Tuning a nanobody against a helix-hairpin-helix domain-containing protein

The target was a helix-hairpin-helix domain-containing protein from Streptosporangiales: MMFGGSLHAYVIRRRVFFHPVPSPSVGSPSPKDTTALRRPPPHLVPAPAEPSSLQVAAEQARRRLDARAEARALAASDPALARELGIGRPDLPRGYDDGGLVDVNHCPPEVLATLPGLTPELVERVVRAREECGGFVSVEELSVLAELPPRLTPRLAEQTIYLS

The starting nanobody, numbered sequentially along its chain, was: QVQLQESGGGLVQAGGSLRLSCAASGTIFSSKSRGWYRQAPGKEREFVATIKANGKTIYADSVKGRFTISRDNAKNTVYLQMNSLKPEDTAVYYCAVKGRDDDRLHYWGQGTQVTVSS

Backbone model:
């Protein structure tokens, strides 16, 4: 299930309108309802409930995960387009929402510093390893070549991408 | 410009050994690290081993102690000696020249199949 971003349906004010909802097996009692204006009162489509702040946060997190998955799929199928869109490069002007991915192979050190657990020393190791080896294909290679603490791998795997 | 050709793959029983070779043509060899990677069906390509320009070798945890990367600069060739093979080593193995340039971080070979039967 992929979101490229939420469509514009976050808040829909319900126009509350009309009457208690009965369950009449009756269809047609009242004389006022035999007139030309009668179609059933529009069942007021209940306005969607306004999302709570927790629901908004959860939806944003889901959209972010979906955006990352879409960006990864695009990078796998069309690497040239992924580079053109700036996937993994929040330091560049871009319009494509990649869900916050960081392209370890091309981003500047200040972007690497935003990754979870990357202290300045660890950023320096990544930069040095990248310079010596030319780049990485995976978080596992990054971890081994830059000698990162293995405990960082799961969170880095969620946020990093490795473009050619 | 740079072309890489792997060889030495095949079918082998668990516990067996294979030696892969990667011959390179072109001018980009001794100044760049060389590596071996593998990809099993339905999985992402994974790192196996690298040999840096200075000769230092580094291995993925899953192969450390069983695989050895080496090179022969005179032949422009990198090798992967694979011992104590396991079924989970079954994959297409690719060699790569790792470097940084304007449009490419890696030059890849076409791959050689390694199948380890249990």
């Amino acid at each position: 299930m992929m979101f490229g971003g939420s469509l514009h349906a976050y808040v829909i004010r319900r126009r509350v309108f009309f009457h208690p909802v009965p369950s009449p097996s009756v269809g047609s009692p009242s004389p006022k309802d035999t007139t030309a204006l009668r179609r059933p009162p529009p069942h007021l489509v209940p306005a969607p409930a306004e999302p709570s702040s927790l629901q908004v946060a959860a939806e944003q997190a889901r959209r972010r995960l979906d955006a990352r998955a879409e960006a990864r799929a695009l990078a796998a199928s069309d690497p040239a387009l992924a580079r053109e869109l700036g996937i993994g490069r929040p330091d560049l002007p871009r319009g494509y929402d990649d869900g916050g991915l960081v392209d370890v192979n091309h981003c500047p050190p200040e972007v690497l510093a935003t990754l979870p657990g990357l202290t300045p020393e660890l950023v320096e190791r990544v930069v040095r390893a990248r310079e010596e080896c030319g780049g990485f294909v995976s978080v596992e290679e990054l971890s081994v070549l830059a000698e990162l603490p293995p405990r960082l791998t799961p969170r880095l795997a969620e946020q990093t991408i490795y473009l050619s | 410009q740079v072309q890489l050709q792997e060889s030495g793959g095949g079918l082998v029983q668990a516990g067996g050994s294979l030696r892969l070779s990667c011959a390179a043509s072109g001018t980009i060899f001794s100044s760049k690290s060389r590596g071996w990677y593998r990809q099993a069906p339905g999985k992402e390509r994974e790192f196996v081993a690298t040999i840096k320009a200075n000769g230092k070798t580094i291995y993925a945890d899953s192969v450390k102690g069983r695989f050895t990367i080496s090179r022969d600069n005179a032949k422009n060739t990198v090798y992967l000696q694979m011992n104590s093979l396991k079924p989970e080593d079954t994959a297409v193995y690719y060699c790569a020249v790792k470097g940084r340039d304007d449009d490419r971080l890696h030059y890849w070979g076409q791959g050689t199949q390694v199948t380890v039967s249990s």

Every structure and outcome here is a computed prediction, not a lab measurement.

As a result of Lys98His, in the nanobody's CDR3, predicted affinity fell sharply from that of the starting design, which remained the baseline. Lys98 had formed a salt bridge with the target's Glu141, hydrogen bonded to its Gly135 backbone and rested against its Cys133. The variant could not be placed reliably on the target. Histidine, shorter and mostly uncharged, probably could not make the same links.

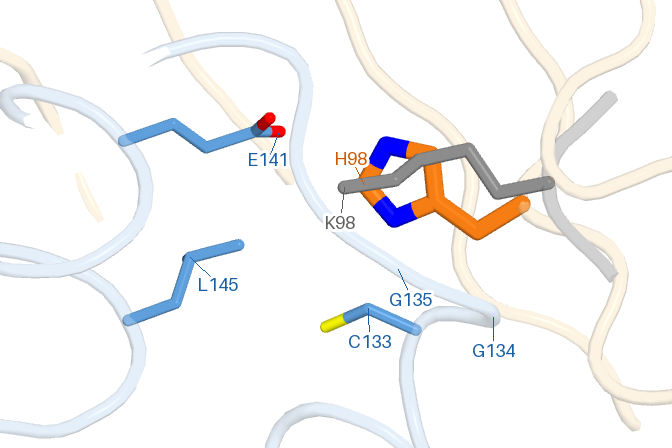
Lys98His near target Cys133, Gly134, Gly135, Glu141 and Leu145, with the old side chain gray, the new one orange and target residues blue. Throughout, dashed lines are the polar contacts of just the one model drawn; the text follows the consensus of the predictions, so the two can differ.

With Gly99Phe + Arg104Leu made in CDR3, modelled binding went up, and this variant became the baseline. Arg104 had held no lasting contact, whereas leucine settled against the target's Asn105, His106, Gly134 and Gly135. Glycines leave the backbone exposed, which may suit a compact nonpolar neighbour. Position 99 only grazed the target before and after, but the two substitutions' effects could not be separated.

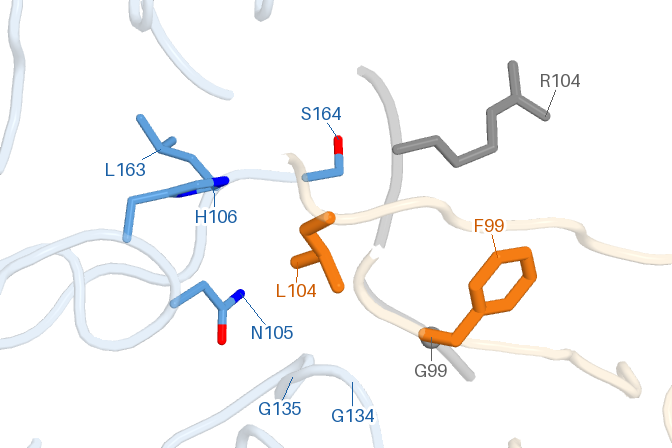
Gly99Phe + Arg104Leu with target Asn105, His106, Gly134, Gly135, Leu163 and Ser164, the old binder overlaid on the new pose.

The prediction for Ser33Thr, in CDR1, was a loss of binding, and serine stayed. Threonine kept serine's contact with target Cys133 and added a hydrogen bond to the neighbouring Glu132 backbone, so the contacts did not explain the loss.

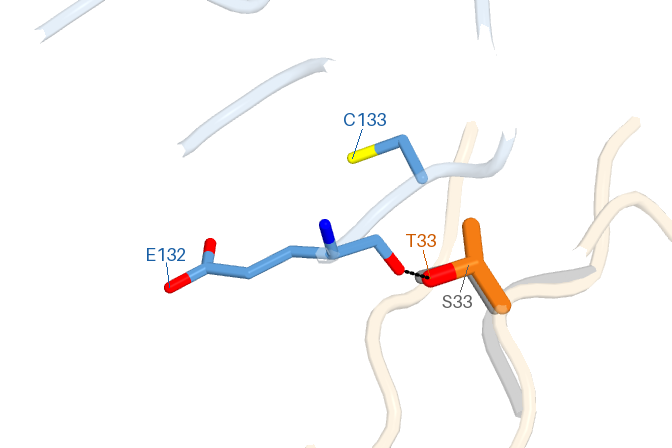
Ser33Thr with target Glu132 and Cys133, the old binder overlaid on the new pose.

For the Ser33Arg + Tyr59Val variant, computed affinity declined steeply, and the pair was dropped. Ser33 had sat against target Cys133, and Tyr59, in CDR2, had brushed target Val144. Afterwards no dependable binding arrangement emerged. Arginine may have been too bulky, though losing the tyrosine could also have mattered.

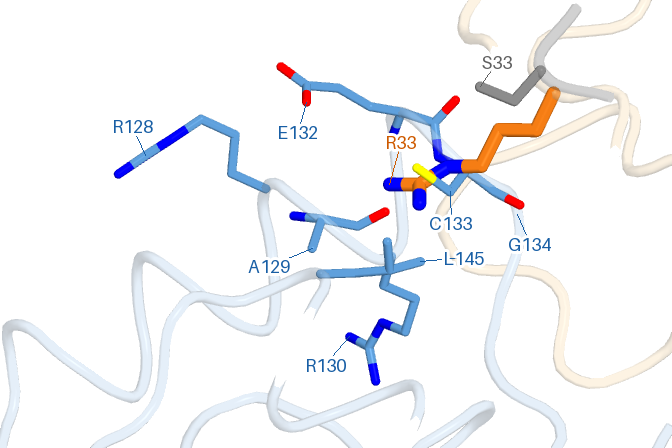
Ser33Arg overlaid on the baseline pose, with target Arg128, Ala129, Arg130, Glu132, Cys133, Gly134 and Leu145.

The Phe99Gln variant was predicted to associate less readily than the baseline, so phenylalanine remained. Both residues merely skimmed target Gly134. The ring may help shape CDR3, but the contacts themselves offered no explanation.

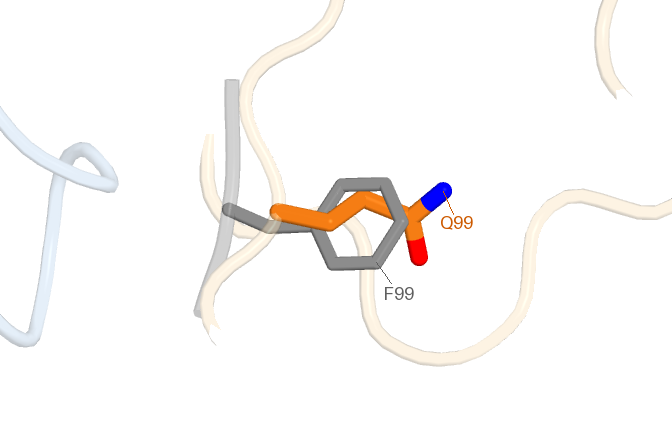
Phe99Gln, the old binder overlaid on the new pose, with no target residue close enough to draw.

Given Lys52Thr + Asp103Arg, the variant was expected to surpass the baseline in binding, and it took over that role. In CDR2, position 52 gave up its salt bridge to target Glu132, but the binder's Lys56 picked up that partner. In CDR3, Asp103 had paired with the target's Arg83 and hydrogen bonded to its His106. Arginine lay against both and hydrogen bonded to the target's Ser164 backbone. Its reach may have offset the cost of bringing two positive charges together, although neither substitution was tested alone.

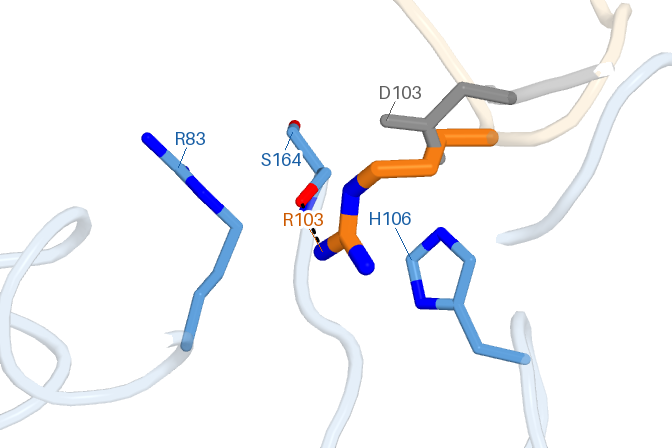
The binder's Asp103Arg with target Arg83, His106 and Ser164.

As a result of Thr52Ser, modelled affinity decreased greatly, and threonine was retained. Its faint contacts with target Glu132 and Cys133 disappeared in the variant, and the binder's Lys32 came away from target Cys133 and Gly134. Threonine's methyl group may therefore have helped position the neighbouring CDR1 loop.

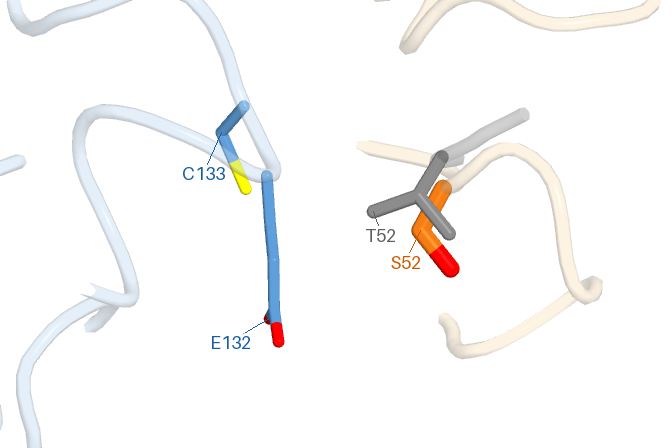
Thr52Ser with target Glu132 and Cys133.

When Lys32Gln + Lys98Arg was made, predicted binding went far down, so both lysines stayed. Lys32 had lain across target Cys133 and Gly134, while Lys98 had engaged target Gly135 and Glu141. The variant found no convincing position on the target. Keeping a positive charge at 98 was not enough here, perhaps because arginine's broader tip fitted poorly or because Lys32 was missed.

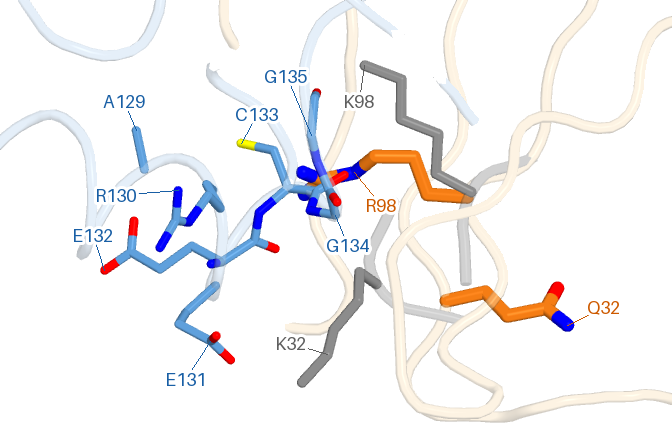
Lys32Gln + Lys98Arg overlaid on the baseline pose, with target residues Ala129 through Gly135.

The computed verdict on His106Val, in the binder's CDR3, was a gain in binding, giving a new baseline. Histidine had pressed against target Val137 and hydrogen bonded to target Ser164, while valine hardly reached either. Elsewhere, the binder's Phe47 gained a backbone hydrogen bond to target Glu140, so the smaller residue may have let the framework seat better.

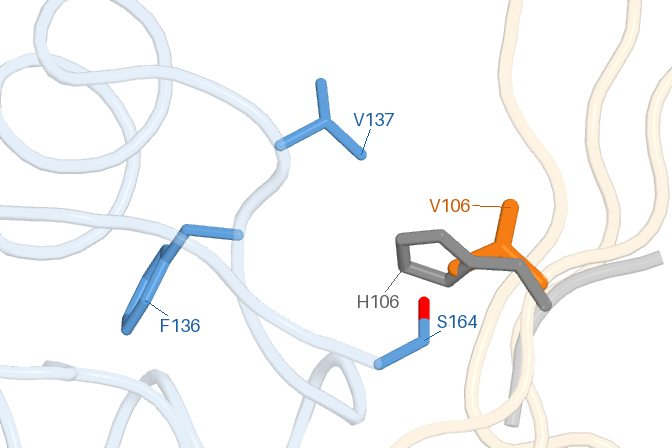
The binder's His106Val with target Phe136, Val137 and Ser164.

For the Ile58Val variant, predicted affinity held about steady, and the baseline was unchanged. Both of these CDR2 side chains met target Leu145, suggesting that this hydrophobic contact could spare a carbon.

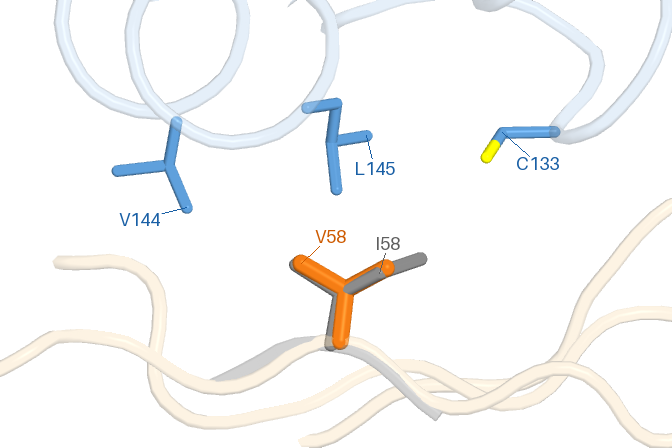
Ile58Val with target Cys133, Val144 and Leu145.

The Ser33Asn + Thr52Tyr variant was modelled as binding less readily than the baseline and was set aside. Position 33 left target Cys133, moving its hydrogen bond from that residue's backbone to Glu132's. Tyrosine covered both residues more fully than threonine had. However, the binder's Lys32 lost its salt bridge to target Glu131 and its hold on target Cys133 and Gly134, possibly crowded out by the larger side chains.

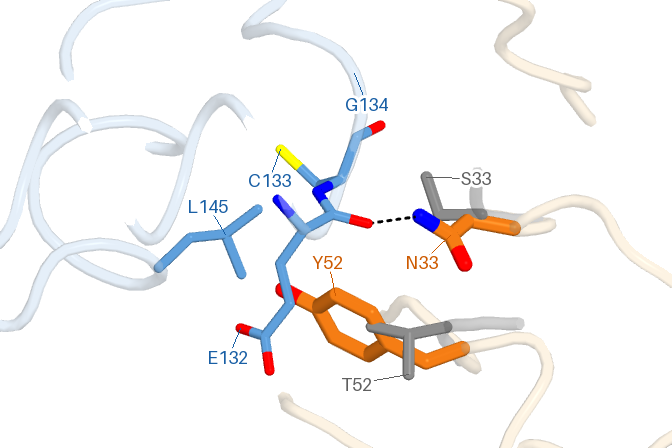
Ser33Asn + Thr52Tyr with target Glu132, Cys133, Gly134 and Leu145.

Given Ser33Trp + Arg103Gln, binding was expected to fall far short of the baseline, and neither substitution was kept. Tryptophan stayed against target Cys133, but its hydrogen bond went to the Glu132 backbone. Glutamine hydrogen bonded to target Arg83 without charge repulsion, yet lacked arginine's contacts with target His106 and Ser164. The binder's Lys32 again lost target Glu131 and Gly134. Together these losses probably outweighed the new bonds.

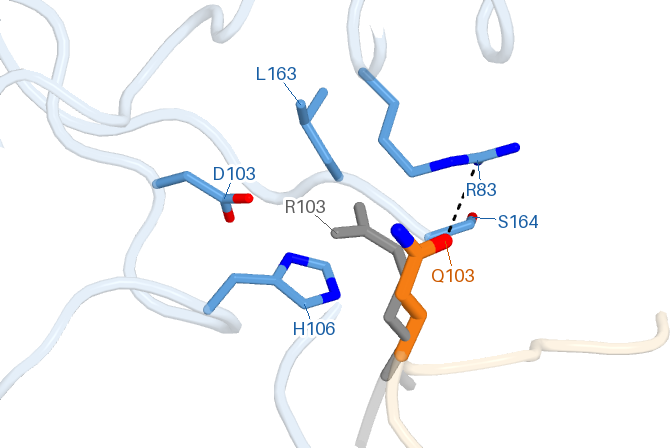
The binder's Arg103Gln with target Arg83, Asp103, His106, Leu163 and Ser164.

As a result of Thr50Met + Leu104Asn, computed affinity decreased, leaving the baseline in place. In CDR2, Thr50 had just reached target Leu145, whereas methionine packed against both it and target Cys133. Asparagine traded leucine's packing on target Gly134 and Gly135 for contacts with target Asn105 and Ser164 and hydrogen bonds to Gly134 and Ser164. The binder's backbone hydrogen bond to target His106 was lost. Polar groups must shed water to bind, a cost that may have gone unpaid, though methionine could share the blame.

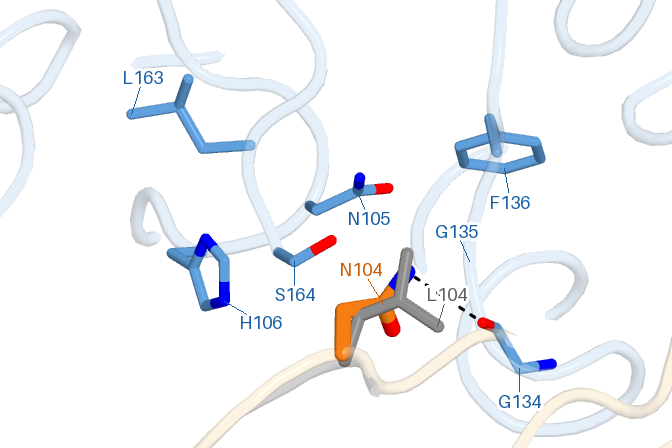
Leu104Asn with target Asn105, His106, Gly134, Gly135, Phe136, Leu163 and Ser164.

With Ser31Ala + Lys56Arg in the binder, predicted binding dropped sharply, and the pair was discarded. Position 31 had no persistent target contact in either form. Arg56 kept the salt bridge to target Glu132 and added one to target Glu147, but the binder shifted, its Lys32 losing target Glu131 and its Arg103 losing target His106. The extra bridge may have come at the expense of overall fit.

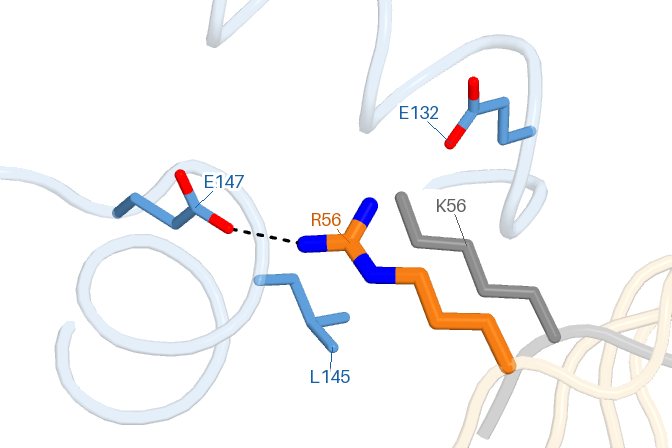
Lys56Arg with target Glu132, Leu145 and Glu147.

The binding prediction for Asp102Glu, in CDR3, was essentially no change, so aspartate stayed. Both acids only grazed target His106, which probably made the extra length unimportant.

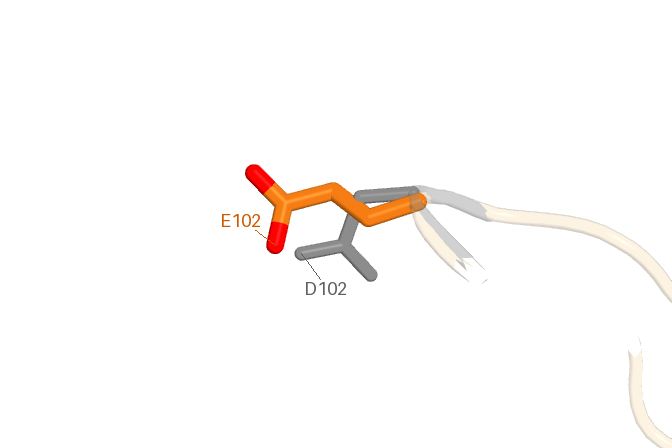
Asp102Glu, with no target residue close enough to draw.

The best design carried Lys52Thr + Gly99Phe + Asp103Arg + Arg104Leu + His106Val. It had a confidently modelled interface and was predicted to bind far better than the starting nanobody.

Its sequence was: QVQLQESGGGLVQAGGSLRLSCAASGTIFSSKSRGWYRQAPGKEREFVATITANGKTIYADSVKGRFTISRDNAKNTVYLQMNSLKPEDTAVYYCAVKFRDDRLLVYWGQGTQVTVSS

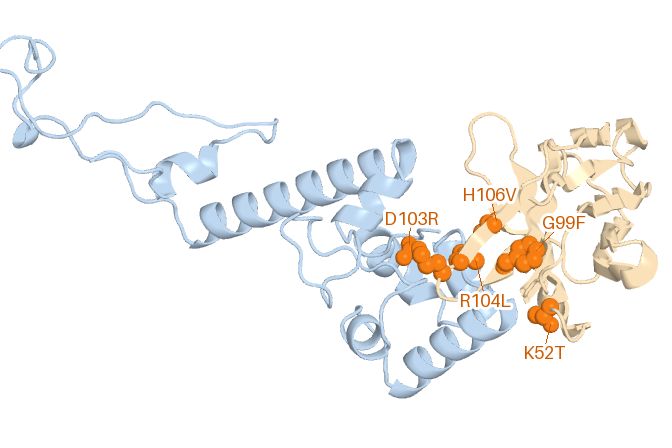
The final complex, with the target pale blue, the binder pale orange and side chains that differ from the start as orange spheres.

The predictions favoured a binder that met the target's acidic residues with lysines: Lys32 at Glu131, Lys56 at Glu132 and Lys98 at Glu141. The framework aromatics Tyr37, Phe47 and Trp108, never varied, covered the target's Val137, Glu141, Val144 and Leu145, helped by isoleucine or valine at binder position 58. In CDR3, Arg100 hydrogen bonded to the target's backbone, the long Arg103 reached target His106 and Ser164, and the nonpolar Leu104 lay over target Gly134 and Gly135. Lightly contacting binder positions mattered too, with threonine preferred over serine at 52, phenylalanine over glutamine at 99 and valine over histidine at 106.

The predictions argued against replacing the binder's Lys98, dislodging its Lys32 or enlarging its Ser33, although much of that evidence came from paired substitutions. They also cautioned against chasing an extra hydrogen bond or salt bridge, since several variants gained one, lost contacts elsewhere and were predicted to bind worse.